How a Nanobody Might Hold the Helices of an HNH Endonuclease Family Protein

The target was an HNH endonuclease family protein from Nocardia nova, possibly one domain of it. Proteins of this family typically cut nucleic acids. The binder was a nanobody, numbered here sequentially along the chain. No structure or change in binding was measured; all of them were computed.

Target sequence: MPRAPRKCPAEGCETRITGRAYCPEHTEVWAGSTRGADDAEWRRVRLRVLDRDDGRCWMCRGDGADTVDHLTPKAAGGSDGLDNLAAIHDRAWPHCHRAKTALDRLAMARRWPPDRYRSAIGKLCSDLRKRREIGPR
Starting design: EVQLVESGGGLVQPGGSLRLSCAASDYDLELYSMGWYRQAPGKGREFVAAITFDGNTKYADSVKGRFTISRDNSKNTVYLQMNSLRAEDTAVYYCAATLLTGDGFPYWGQGTQVTVSS

Predicted structure:
């Protein structure tokens, strides 16, 4: 869905923009600043989701989740809405997000029907819980 | 549960060839990274070769150029072609499966004996 128009955030600019961080006149000057603002907003969303989920990974159900997963990946049309986001381990063992990313890529490449994807997700969750219980090797 | 059955082992002379097979049941091989490990008497289990779920291969240095791992997802089978065999290749060879990227819990077969002897 297209975003509602908003004012360009550059100081003193009144240009209305949609779907961009800055208007065309300020884009080249503010490219780094635009990136920083988007990163800060995403960081706030991540912290909110981690707090909502009490740091529990949605896949292995262990504590210490260190990032957020898109349940439906963005490449497959998944939104940034809170209903599509859940806490997950990435750098922390058992690295659930890395495994989920691999599964999502395979499922998209093979155009799996929803039933097959759900079955594979279930199997991955079971495996990740085992990994957590056994610990790193 | 994933069940793996190795076959194709046997006695062969130095310089000979063998092809090991690992047949899988109760799972879709496409989801798994597969590997071969071997264990000689009195020694630990060592990595031989792996093929990821998306087809990338790795080999132990001791077998590069002599062994080739491949997979046939339509037959739910992984192969290890072993050429130019040497006495030091004598071992029980085990097939292993891990879900997706290979960081998962490994499932093991029962092993097949390979003996390289004059």
């Amino acid at each position: 869905m297209p975003r509602a128009p908003r004012k360009c955030p550059a100081e003193g600019c009144e240009t209305r923009i949609t779907g961009r961080a800055y208007c065309p006149e300020h884009t080249e000057v503010w490219a780094g600043s635009t990136r920083g603002a988007d990163d800060a907003e995403w960081r706030r969303v991540r912290l909110r989701v981690l707090d909502r989920d009490d740091g529990r990974c949605w896949m292995c159900r262990g504590d210490g989740a260190d990032t957020v997963d898109h349940l439906t990946p963005k490449a497959a049309g998944g939104s940034d809405g809170l209903d599509n986001l859940a806490a997950i381990h990435d750098r922390a063992w058992p690295h659930c997000h890395r495994a989920k990313t691999a599964l999502d890529r395979l499922a998209m490449a093979r155009r799996w029907p929803p039933d097959r994807y759900r079955s594979a997700i279930g199997k991955l969750c079971s495996d990740l819980r085992k990994r957590r219980e056994i610990g790193p090797r | 549960e994933v069940q793996l059955v190795e076959s194709g082992g046997g006695l062969v002379q130095p310089g000979g060839s063998l092809r090991l097979s690992c047949a899988a049941s109760d799972y879709d091989l496409e989801l798994y990274s597969m590997g071969w490990y071997r264990q000689a008497p009195g020694k630990g289990r060592e990595f031989v070769a792996a093929i990821t779920f998306d087809g990338n291969t790795k080999y132990a240095d001791s077998v590069k150029g002599r062994f080739t791992i491949s997979r046939d997802n339509s037959k739910n089978t992984v192969y290890l072609q072993m050429n130019s065999l040497r006495a030091e290749d004598t071992a029980v060879y085990y097939c292993a499966a891990t879900l997706l990227t290979g960081d998962g819990f490994p499932y093991w077969g029962q092993g097949t004996q390979v003996t390289v002897s004059s």

In its modelled pose, the starting design sat on a helical part of the target rich in arginine and lysine, with greasy patches between the charges. The binder's first loop, CDR1, brought acids: D28 formed a salt bridge with the target's R116, and E30 with R110 and R116. Nearby, the binder's L31 rested against the target's W112. From the framework, E1 paired with the target's K130. In CDR2, F53 touched the target's L106. In CDR3, L99 and L100 lay against the target's L124, with L99 also meeting D127 and L100 meeting L103. D103 made a backbone hydrogen bond to the target's R131, and F105 covered K130 and I134. This was the first working design.

1. Trial 1 was the replacement F53Q, in CDR2. Predicted affinity decreased, and the working design stayed as it was. F53 had touched the target's L106; with Q53 the model gave no pose reliable enough to read. Glutamine is polar and lacks an aromatic ring, so it was probably a poorer partner for a leucine.

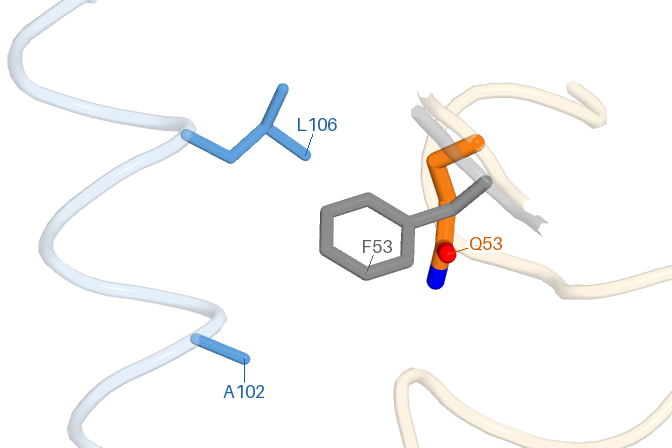
F53Q laid onto the earlier design's pose, near the target's A102 and L106, with the old side chain in gray, the new one in orange and the target's residues in blue. Throughout, dashed lines are the polar contacts of just the one model drawn; some don't hold up in repeat predictions, and the text doesn't count them.

2. Trial 2 was L31G, in CDR1. It underperformed the working design in silico and was not kept. L31 had rested against the target's W112. Glycine has no side chain to offer there, which may explain the loss, though the new pose was too uncertain to show contacts.

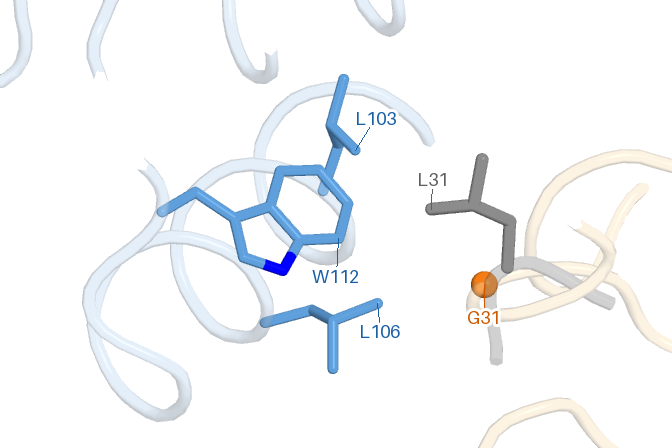
L31G, near the target's L103, L106 and W112.

3. Trial 3 went the other way in size at the same position, with L31F. This too was predicted to be harmful, so L31 remained. Phenylalanine is greasy like leucine but bulkier, and perhaps the space beside the target's W112 suited the smaller side chain. Again, no trustworthy pose was available to check that.

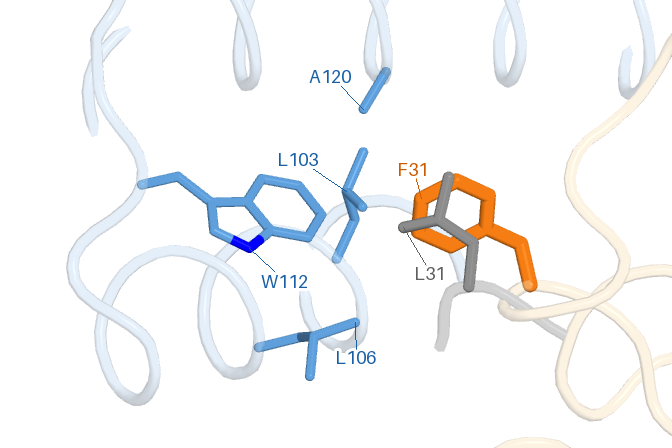
L31F, near the target's L103, L106, W112 and A120.

4. Trial 4 combined three replacements, F53I/D103Y/F105W. Together they brought a predicted loss, and none was carried forward. F53 had touched the target's L106, D103 had made its backbone hydrogen bond to R131, and F105 had covered K130 and I134. The variant's pose was unreliable, and nothing here separates the three changes.

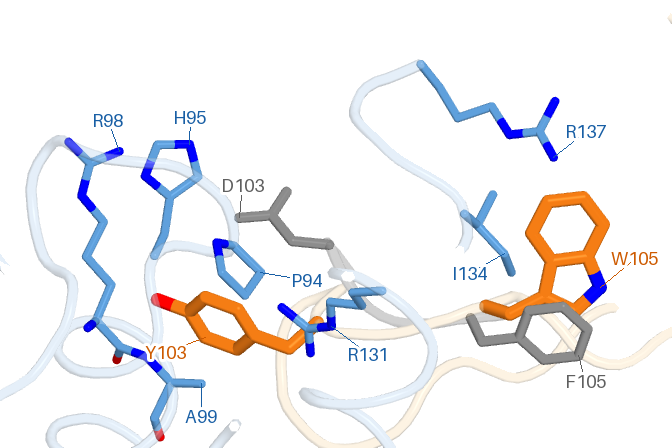
D103Y and F105W laid onto the earlier design's pose, near the target's P94, H95, R98, A99, R131, I134 and R137.

5. Trial 5 returned to position 53 alone, with F53Y. Predicted affinity increased, and Y53 entered the working design. The contact moved from the target's L106 to A102, while the binder's D103 now reached H95. Tyrosine keeps the aromatic ring and adds a polar hydroxyl, a mix that may suit this spot between greasy and charged residues.

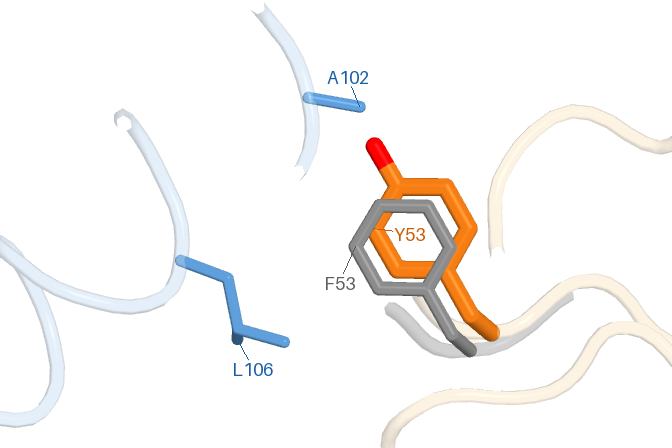
F53Y, near the target's A102 and L106.

6. Trial 6 was E30W, in CDR1. It was predicted to be strongly harmful, and E30 was retained. E30 had formed salt bridges with the target's R110 and R116. Tryptophan carries no charge, so the likely cost was the loss of that pairing; the new pose was not dependable.

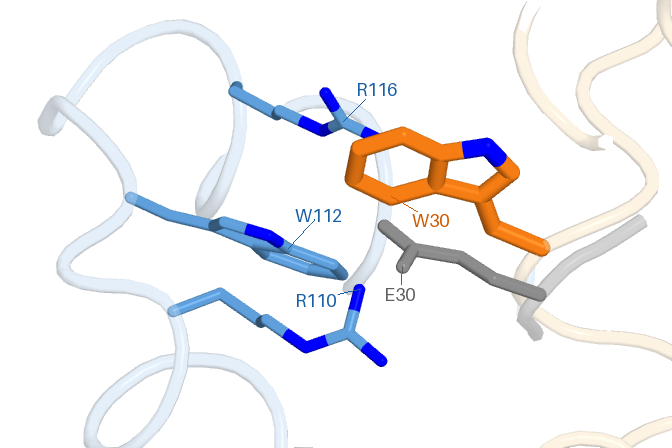
E30W, near the target's R110, W112 and R116.

7. Trial 7 joined D28S/E30S/G104L. The set fell far behind the working design in silico, and all three were dropped. D28 and E30 had both paired with the target's arginines, D28 with R116 and E30 with R110 and R116, while G104 only grazed L128 and R131. Replacing two acids with neutral serines plausibly hurt, but the leucine's share cannot be told apart, and the pose was unclear.

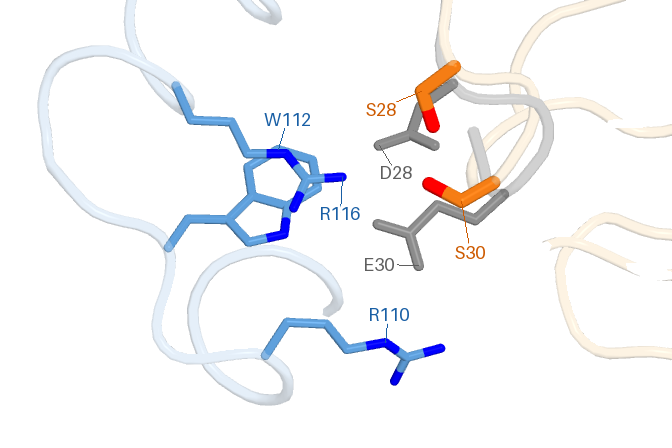
E30S and D28S laid onto the earlier design's pose, near the target's R110, W112 and R116.

8. Trial 8 tested E30L by itself. Predicted affinity decreased, and the glutamate stayed. This time the pose could be read: L30 still lay against the target's R110, but the salt bridges to R110 and R116 were gone. The whole binder shifted, and F105 lost its contacts with D127 and K130. A greasy side chain presumably could not replace a negative charge beside two arginines.

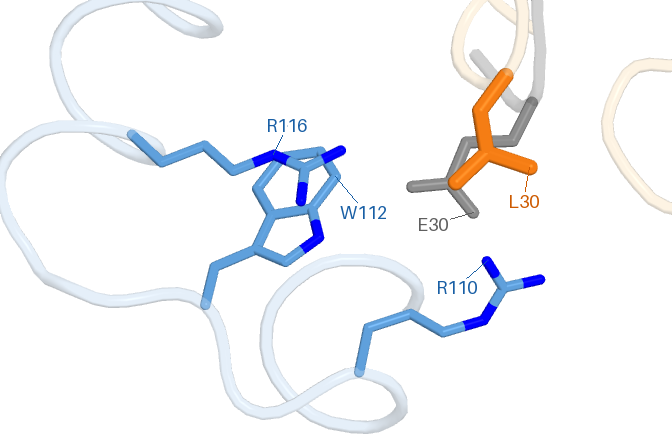
E30L, near the target's R110, W112 and R116.

9. Trial 9 was L99I, in CDR3. It outperformed the working design in silico and was carried forward. L99 had touched the target's K123 and L124; I99 kept both, added D127, and its backbone gained hydrogen bonds to D127 and R131. Elsewhere, the binder's D26 formed a salt bridge with K123, though F105 lost contacts with D127 and K130. Isoleucine is as greasy as leucine but shaped differently, and that shape may fit better here.

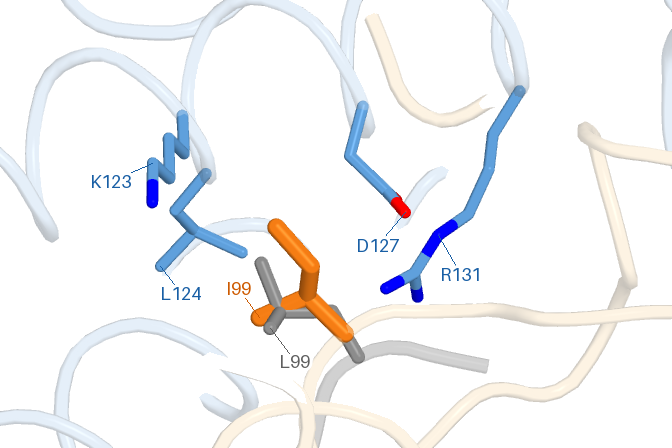
L99I, near the target's K123, L124, D127 and R131.

10. Trial 10 was G104A, also in CDR3. The replacement was predicted to be helpful, and A104 joined the working design. G104 had only grazed the target's W93 and R131, whereas A104 settled against D127 and L128. The binder's Y27 also gained K123, while D26 lost its salt bridge there. The added methyl group probably filled a little space that glycine left empty.

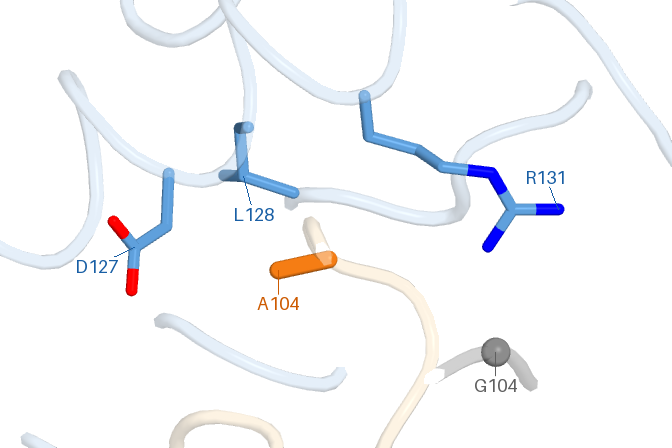
G104A, with the old binder laid onto the new pose, near the target's D127, L128 and R131.

11. Trial 11 was P106Y, two positions further along. It gave a predicted loss, and P106 stayed. On contacts alone this is surprising: P106 had only brushed the target's R137, while Y106 lay against R131 and I134, and several new hydrogen bonds to R131 appeared. In exchange, A104 lost D127 and L128, and F105 lost a backbone hydrogen bond with D127. The larger side chain may have displaced its neighbors.

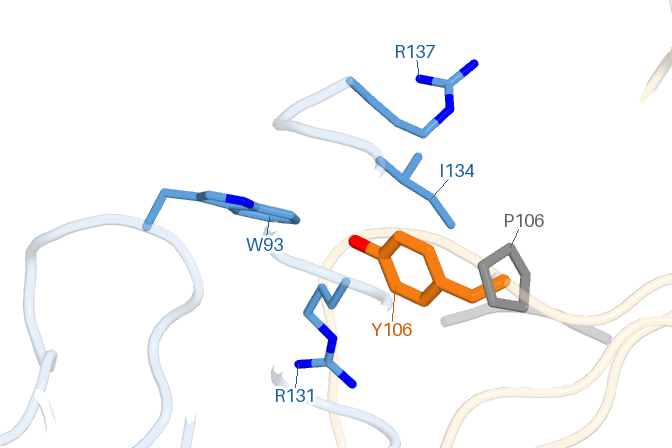
P106Y, near the target's W93, R131, I134 and R137.

12. Trial 12 combined L100R/F105L/Y107T. Predicted affinity fell sharply, and the working design was unchanged. L100 had sat among the target's A102, L103 and L124; F105 had covered D127, K130, R131 and I134; Y107 had made hydrogen bonds to K123, D127 and K130. The set placed a positive charge in a greasy spot and removed two aromatic rings, any of which might have hurt. With no reliable pose, the blame stays shared.

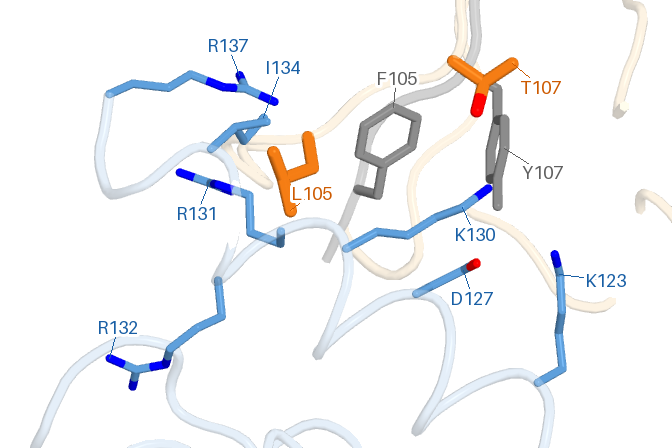
F105L and Y107T laid onto the earlier design's pose, near the target's K123, D127, K130, R131, R132, I134 and R137.

13. Trial 13 was Y53F/F105Y/Y107M. The combination was predicted to be severely harmful and was set aside. Y53 had touched the target's A102, and F105 and Y107 had held the same contacts as before. Methionine cannot offer the hydrogen bonds of Y107's hydroxyl, which may be part of the answer, but the three changes came together and the pose was unclear.

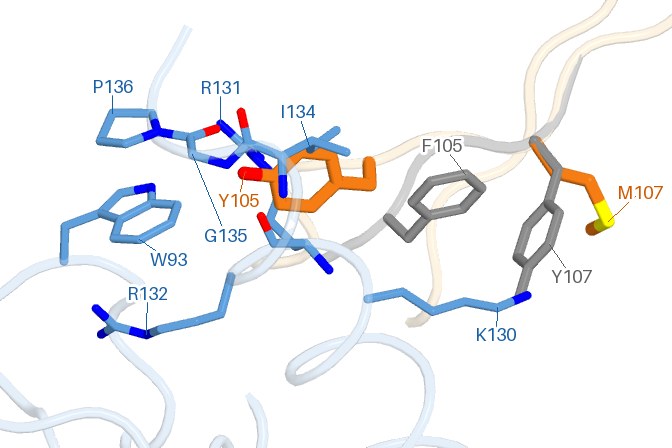
F105Y and Y107M laid onto the earlier design's pose, near the target's W93, K130, R131, R132, I134, G135 and P136.

14. Trial 14 was A104D. In silico it did far worse than the working design, so A104 remained. Yet D104 formed a new salt bridge with the target's R137, and three hydrogen bonds to R131 appeared nearby. Against that, the binder's Y27 lost K123 and F105 lost its contacts with D127. An acid near the target's own acidic D127 may be unwelcome, but the contacts do not settle the matter.

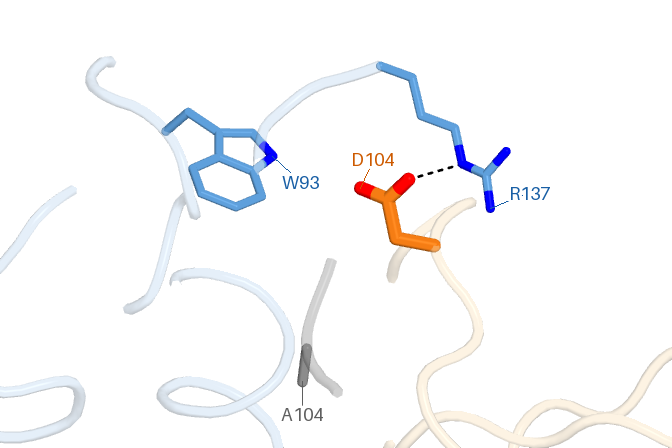
A104D, with the old binder laid onto the new pose, near the target's W93 and R137.

15. Trial 15 joined N56I/T98A/G102P. Predicted affinity increased, and all three entered the working design. Neither the old nor the new residues at 56 and 102 touched the target steadily, and A98 only skimmed D127 and R131. Around them, D26 regained its salt bridge with the target's K123, and I99's backbone again made hydrogen bonds to D127 and R131, while L100 lost L124. The contacts do not show which replacement mattered.

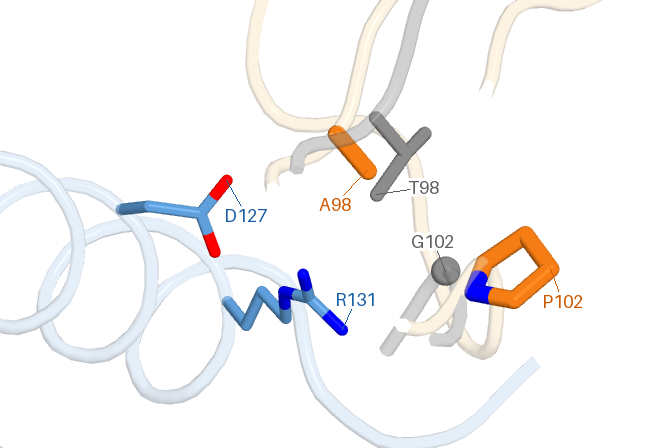
T98A and G102P, near the target's D127 and R131.

That last working design was the overall best, and its predicted affinity was far higher than the starting design's.

Final design: EVQLVESGGGLVQPGGSLRLSCAASDYDLELYSMGWYRQAPGKGREFVAAITYDGITKYADSVKGRFTISRDNSKNTVYLQMNSLRAEDTAVYYCAAAILTPDAFPYWGQGTQVTVSS

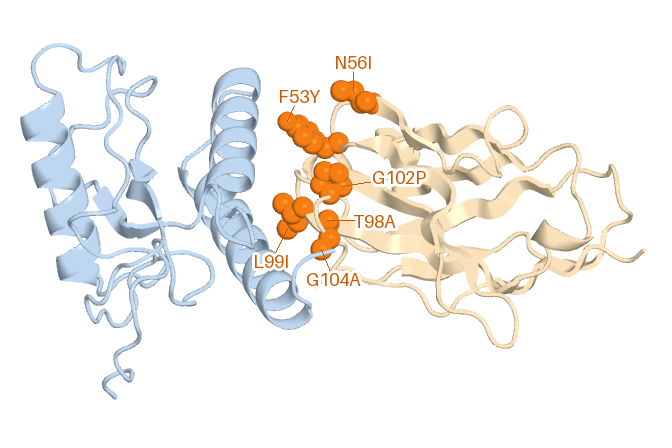
The whole final complex, with the target in pale blue, the binder in pale orange and the side chains that differ from the start as orange spheres.

What does this target want from a binder? The predictions favor acids in CDR1, facing its basic helices. E30 is the best supported: tryptophan and leucine each lost alone, and serine lost in company. In the final model D26 and D28 also pair with the target's K123 and R116, but D28 was changed only within a set and D26 never. Between the charges, position 31 favors leucine over both glycine and phenylalanine.

At 53, tyrosine was favored over phenylalanine, and glutamine did worse than phenylalanine, although Y53 has no listed contact in the final model. In CDR3, isoleucine was favored at 99, a small alanine at 104 rather than glycine or aspartate, and proline at 106 rather than tyrosine. L100, D103, F105 and Y107 were altered only in groups that lost, so keeping them is the cautious choice, not a proven need. The joint gain from I56, A98 and P102 belongs to the set.

The predictions advise against giving up the charge at E30, putting an acid at 104, or judging a replacement by its new contacts alone: P106Y and A104D both gained some and still lost.